Nanobody variants against a diacetylchitobiose-specific IIB component

The starting design is a nanobody that sits against helical and loop residues of its target, the diacetylchitobiose-specific IIB component of a phosphotransferase system from Eubacteriales. All structures and binding effects here are model predictions, and experiments might show something different.

Target sequence: MKIMFVCAGGMSTTMTAKKLEEVSKKNGVEMTVNAFGTSGYLRQLETEHYDVLLVAPQIRHRFDVIKDSCAKFEGLIVEKIPPNMYAPMEPMVKKLFDYIMEKVK

Starting binder sequence: QGQLVESGGGLVQPGGSLRLSCADAGDNFERHSMAWYRQAPGKERELVARIFIRGSTYYADFVKGRFTISRDNAKSTLYLQMNSLKPEDTAMYYCARLEVDSDGYLKLYWGQGTRVTVSA

Folding the sequences together gives this model.
């Protein structure tokens, strides 16, 4: 399963992405999680298939624009990250993992 | 900005095979994701398959392993191998190139299409 985070930038998104890969592996799911900024993510969606795109809470006001921009990528699930799940600590990342698994199928 | 030209369509019996080709006369074929879409009479255009720049693929659910998308960057050509064809696959098949332009907008560039008819 391949996950994209779209964020405004910063260390906490990269750390959360890495922790999500670790937590998903502990729960028997292989996830690859890559993070990109709002100016570059569409180009990256062209390079490889992604299953889920997650919009970071700091830019949730851009969610509708991002979802519309992604409409041409059939099979891509586009969701907002709830703010209470957006930290690189294992209990919060476990909530994020469960959220993702509920949204996919 | 290249022109996309599809070929390889035709009439085939159910269970048969066809190989579609899409030649891209433009520059930088290898720097874009490419896709096949289809449109049956009276229906909207729908994705069949996409191949991404790094070679990963996505298939619509109705394909169910019957079709294979591929690309040859040296020949600037996109392919669709269609096996186990069904009457429901009867449609005009279109090649498409997806571009993110320098202003950050998504654009789809379409070919003229090639007709596939699956009939006894």
């Amino acid at each position: 399963m391949k996950i994209m985070f779209v964020c405004a930038g910063g260390m906490s998104t990269t750390m959360t992405a890495k922790k999500l890969e670790e937590v998903s592996k502990k729960n028997g799911v292989e996830m690859t999680v890559n993070a990109f900024g709002t100016s570059g993510y569409l180009r990256q969606l062209e390079t490889e298939h992604y299953d889920v795109l997650l919009v970071a809470p700091q830019i949730r006001h851009r969610f509708d624009v991002i979802k519309d921009s992604c409409a041409k990528f059939e099979g891509l699930i586009v969701e907002k990250i709830p703010p209470n799940m957006y930290a690189p600590m294992e209990p919060m990342v476990k909530k994020l993992f469960d959220y993702i698994m509920e949204k996919v199928k | 900005q290249g022109q996309l030209v599809e070929s390889g369509g035709g009439l085939v019996q159910p269970g048969g095979s066809l190989r579609l080709s899409c030649a891209d006369a433009g520059d930088n074929f290898e720097r874009h994701s490419m896709a096949w879409y289809r449109q049956a009479p009276g229906k909207e255009r729908e994705l069949v398959a996409r191949i991404f720049i790094r070679g990963s693929t996505y298939y619509a659910d109705f394909v169910k392993g019957r079709f294979t998308i591929s690309r040859d960057n040296a020949k600037s050509t996109l392919y669709l191998q269609m096996n186990s064809l069904k009457p429901e696959d009867t449609a005009m098949y279109y090649c498409a190139r997806l571009e993110v332009d320098s202003d950050g907008y998504l654009k789809l560039y379409w070919g003229q299409g090639t007709r596939v008819t699956v009939s006894a």

Numbering runs sequentially along each chain, without an antibody scheme. The binder's CDR2 loop lies along target residues Leu45 to His49, with binder Phe52 spanning that stretch and Ile53 and Arg54 hydrogen bonding to it, backbone to backbone. Binder Arg50 forms a salt bridge with target Glu74, and His32 in CDR1 hydrogen bonds to target Glu46. Nonpolar CDR3 side chains rest against target Leu42, Lys72 and Phe73. Every mutation below is in the binder.

Leu108Ala, in CDR3, leaves predicted binding about the same as in the starting design. Leucine lies against target Lys72, whereas the shorter alanine has no consistent partner, and binder Phe52 and Leu98 also lose touch with target Phe73. These contacts appear dispensable, and the start remains the best design so far.

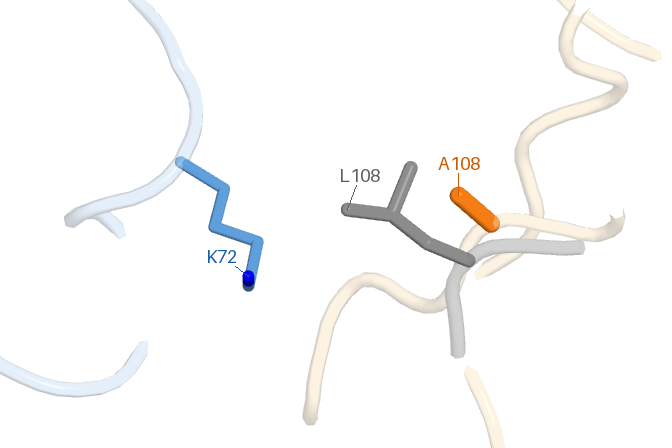
Leu108Ala is shown with target Lys72, with the old side chain in gray, the new one in orange and the target in blue. Each close-up shows one of several predicted models, with close polar atoms joined by dashes; the description keeps to bonds found in a majority of the models.

His32Asn, in CDR1, is expected to make little difference. Histidine's hydrogen bond to target Glu46 gives way to a glancing contact from asparagine, which suggests that the bond adds little. Polar groups can also bond to water, so pairing them across an interface is not always a net gain.

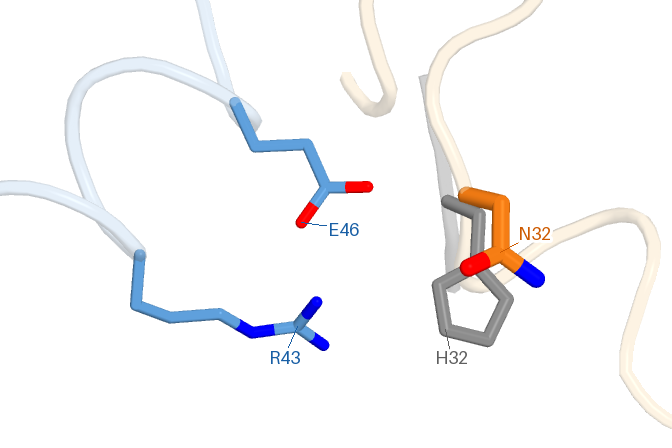
His32Asn is shown with target Arg43 and Glu46.

With Gly104Asp, in CDR3, predicted binding is stronger. Glycine only grazes target Leu42, and aspartate only grazes target Ser39, Gly40 and Leu42, so the contacts do not explain the gain. One possibility is that replacing the very flexible glycine steadies the loop. The mutation is carried forward in the new best design so far.

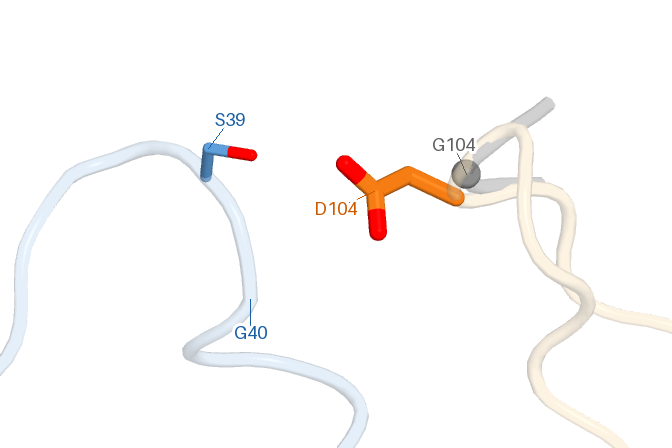
Gly104Asp is shown with target Ser39 and Gly40.

Arg54Asn, in CDR2, is predicted to be neutral and is not kept. In the best design so far, arginine forms a salt bridge with target Glu48. Asparagine instead lies against that glutamate and hydrogen bonds to it, while preserving the backbone bond and packing with target Thr47. A neutral polar group seems to serve as well as a positive charge.

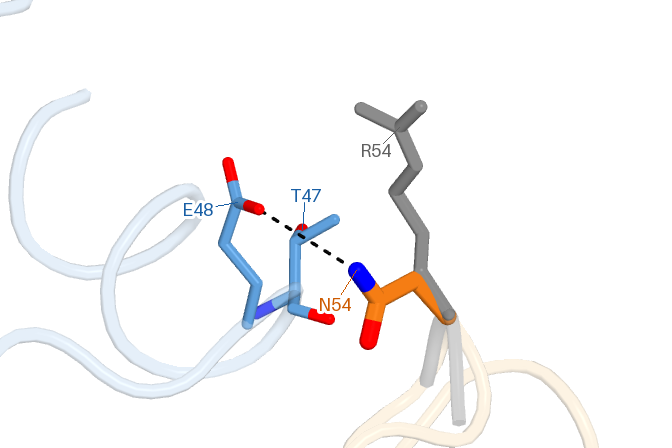
Arg54Asn is shown with target Thr47 and Glu48.

Glu99Tyr, in CDR3, is expected to hurt binding. Neither side chain does more than brush target Glu46, but that residue loses its hydrogen bonds with binder His32 and the backbone of binder Ser33. The cost may therefore be indirect, with the bulky ring disturbing how CDR1 meets the target.

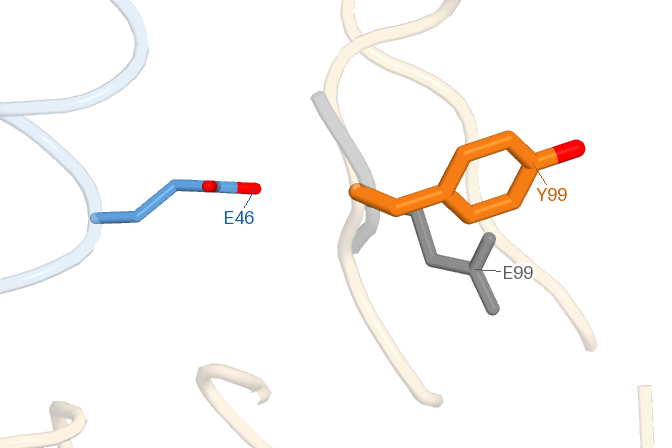
Glu99Tyr is shown with target Glu46.

Ile53Asn, in CDR2, makes predicted binding far weaker. Isoleucine nestles against target Glu46 and Thr47 and pairs its backbone with theirs. The variant cannot be placed reliably on the target, so there are no new contacts to compare. Isoleucine's branched, nonpolar side chain favors an extended backbone, and it may support this pairing in a way that asparagine cannot.

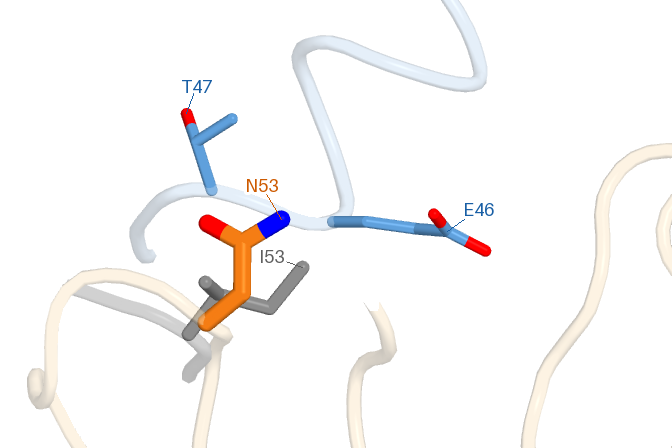
Ile53Asn is shown with target Glu46 and Thr47.

Leu98Gly, in CDR3, is expected to help binding. Leucine's contact with target Phe73 disappears, and glycine scarcely reaches target Glu46. However, binder Ser33 now settles against Glu46 and gains a hydrogen bond to it, while binder His32 loses its own. Removing the leucine plausibly makes room for this closer fit. The best design so far now carries Leu98Gly/Gly104Asp.

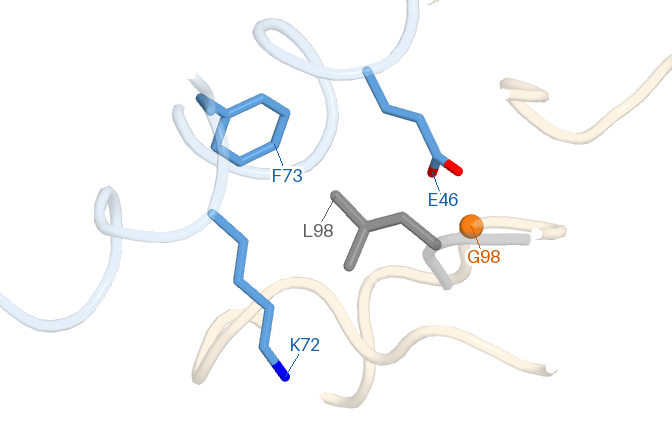
Leu98Gly is shown with target Glu46, Lys72 and Phe73.

With Ser33Arg, in CDR1, predicted binding is much weaker. Serine hydrogen bonds to target Glu46 through both backbone and side chain. Arginine trades these bonds for a salt bridge and also reaches target Phe73, while binder Tyr37 and Arg50 gain contacts around target Phe73 and Glu74. The added contacts apparently cannot replace the close fit of a small hydrogen bond donor, even though the charges match.

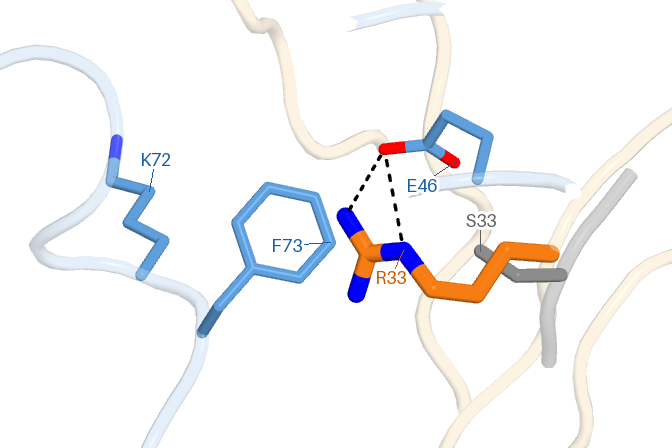
Ser33Arg is shown with target Glu46, Lys72 and Phe73.

Tyr105Ser, in CDR3, leaves predicted binding essentially unchanged. Tyrosine skims target Leu42 and Ser69, and serine skims only Leu42. The ring seems to contribute little to the interface, and the best design so far stays as it is.

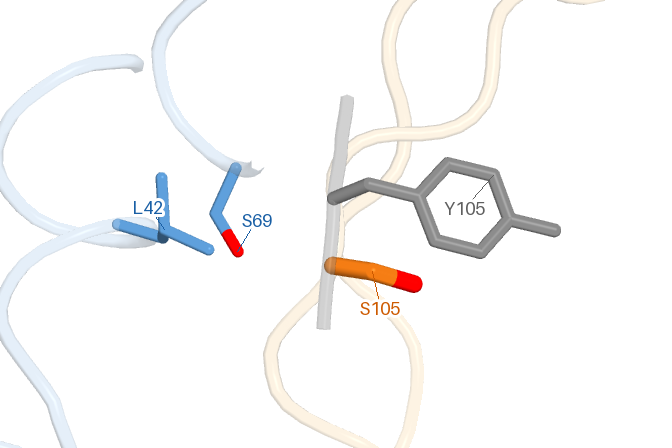
Tyr105Ser is shown with target Leu42 and Ser69.

Val100Leu, also in CDR3, is expected neither to help nor to hurt. Valine sits against target Leu42, Arg43 and Glu46, and leucine keeps the Leu42 and Arg43 contacts. This helical patch appears to accept a somewhat larger nonpolar side chain without rewarding it, and valine stays.

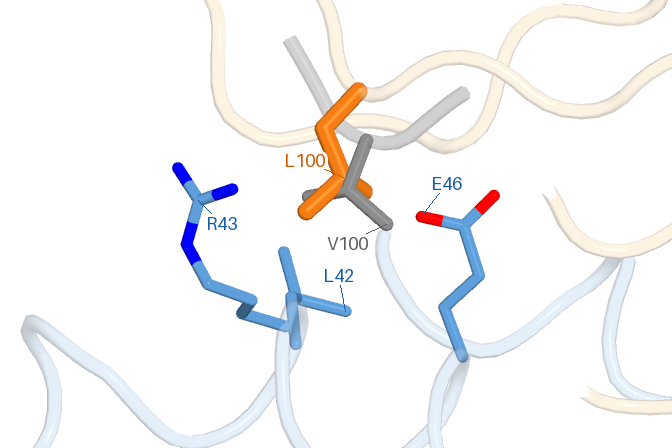
Val100Leu is shown with target Leu42, Arg43 and Glu46.

Phe52His, in CDR2, is expected to hurt binding greatly. Phenylalanine covers the whole target stretch from Leu45 to His49. With histidine, the binder adopts a different pose, in which the new ring touches target Asn34 and hydrogen bonds to target Glu48. A smaller, more polar ring seems unable to anchor the original arrangement.

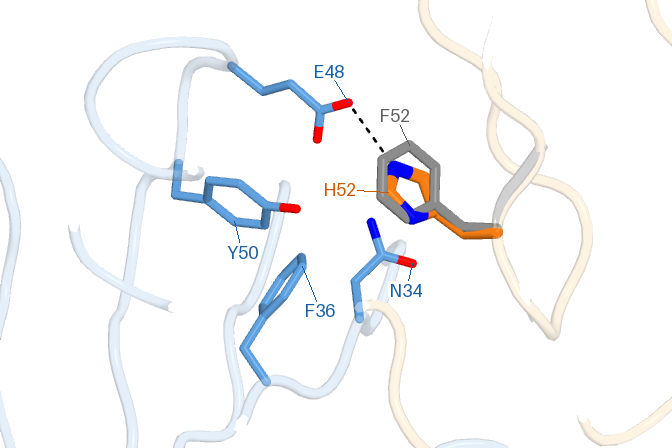
Phe52His is shown with target Asn34, Phe36, Glu48 and Tyr50, with the old binder laid onto the new pose.

For Asp104Ser, predicted binding is level with the best design so far. At this stage the backbone of Asp104 hydrogen bonds to target Ser69, and serine preserves that bond. This suggests that the earlier gain over glycine owes more to loop shape than to negative charge. Aspartate is retained.

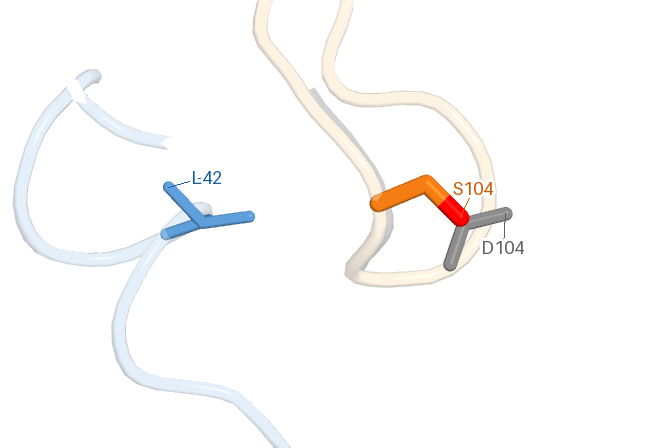
Asp104Ser is shown with target Leu42.

Tyr105Thr has no appreciable effect on predicted binding and is not carried forward. Threonine, like tyrosine, makes only faint contact with target Leu42 and Ser69. Together with the serine variant, this points to a peripheral position where side chain size matters little.

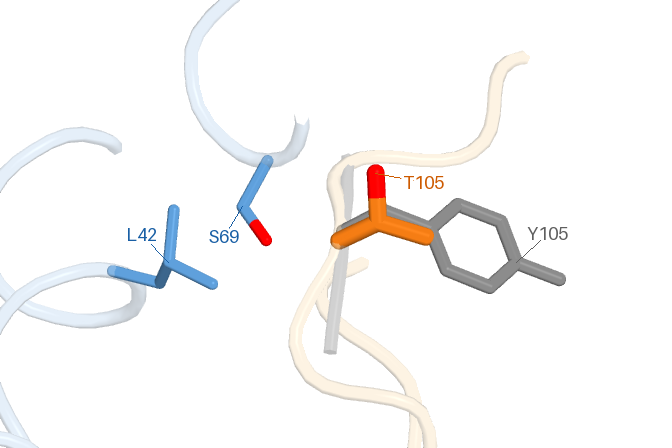
Tyr105Thr is shown with target Leu42 and Ser69.

Phe52Leu gives far weaker predicted binding. Of the target stretch that phenylalanine covers, leucine reaches only Glu46 and Glu48. Binder Ile53 loses its backbone bond to target Thr47, and binder Tyr37 and Arg50 lose their polar links to target Glu74. New contacts from binder Tyr58 to target His49 and from binder Asp104 to target Ser39 do not compensate. Since histidine is aromatic and leucine is nonpolar, the position seems to need both properties, as in phenylalanine's broad, flat ring.

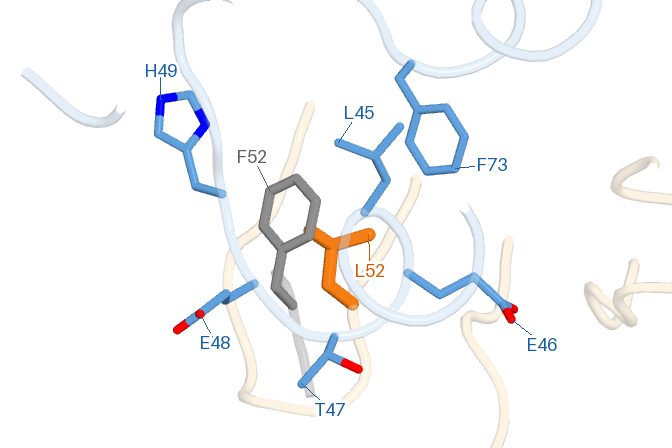
Phe52Leu is shown with target Leu45 through His49 and Phe73.

Arg50Lys, in CDR2, is expected to hurt binding. Arginine pairs with target Glu74 and hydrogen bonds to the backbone of target Lys72, whereas lysine forms a salt bridge with target Glu46 instead. Binder Leu106 gains contact with Glu46, but binder Ser33 loses its backbone bond and packing there, and binder Phe52 leaves target Thr47. Charge alone appears insufficient, probably because arginine's forked end can engage neighboring acceptors in a geometry that lysine cannot match.

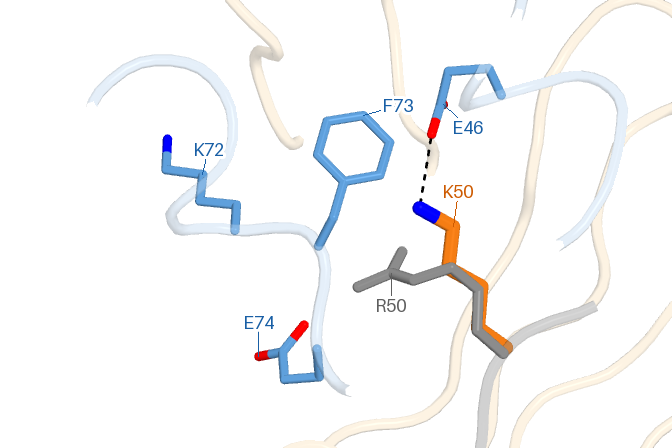
Arg50Lys is shown with target Glu46, Lys72, Phe73 and Glu74.

With Val100Pro, predicted binding is much weaker. Valine rests on target Leu42, Arg43 and Glu46, but no dependable bound arrangement emerges for the proline variant. Because leucine is tolerated here, the likely problem is the backbone: proline restricts its rotation and removes its amide hydrogen, which could reshape CDR3.

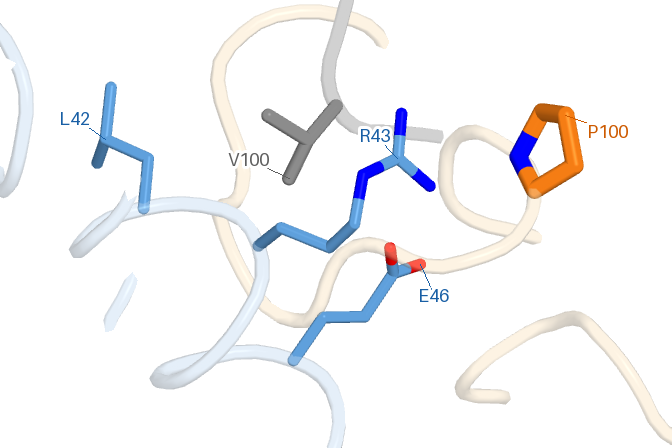
Val100Pro is shown with target Leu42, Arg43 and Glu46, with the variant laid onto the earlier design's pose.

The best design overall is Leu98Gly/Gly104Asp. Its predicted binding is far stronger than that of the starting design, and its interface is modelled with moderate confidence.

Final binder sequence: QGQLVESGGGLVQPGGSLRLSCADAGDNFERHSMAWYRQAPGKERELVARIFIRGSTYYADFVKGRFTISRDNAKSTLYLQMNSLKPEDTAMYYCARGEVDSDDYLKLYWGQGTRVTVSA

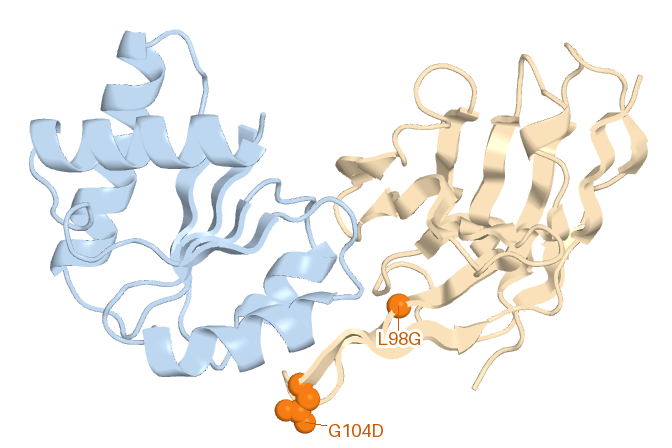
The final complex is shown with the target in pale blue, the binder in pale orange and the Leu98Gly/Gly104Asp changes as orange spheres.

For this target, the predictions favor a binder whose CDR2 lies closely along target Leu45 to His49. That calls for a broad, nonpolar aromatic ring at binder position 52 and a branched, nonpolar residue such as isoleucine at 53, while 54 accepts arginine or asparagine. They favor arginine at binder position 50 to engage target Lys72 and Glu74. Binder Tyr37, Leu47 and Tyr58 also surround that glutamate, and binder Leu106 meets target Lys72 and Phe73, though none of these binder positions is varied here.

Around target Glu46, the predictions favor a small hydrogen bonding residue, serine, at binder position 33, together with glycine at 98. Elsewhere in CDR3 they favor valine or leucine at 100 and aspartate or serine at 104, while binder positions 32, 105 and 108 tolerate the smaller residues tried. The binder changes they weigh against are histidine or leucine at 52, asparagine at 53, lysine at 50, arginine at 33, tyrosine at 99 and proline at 100.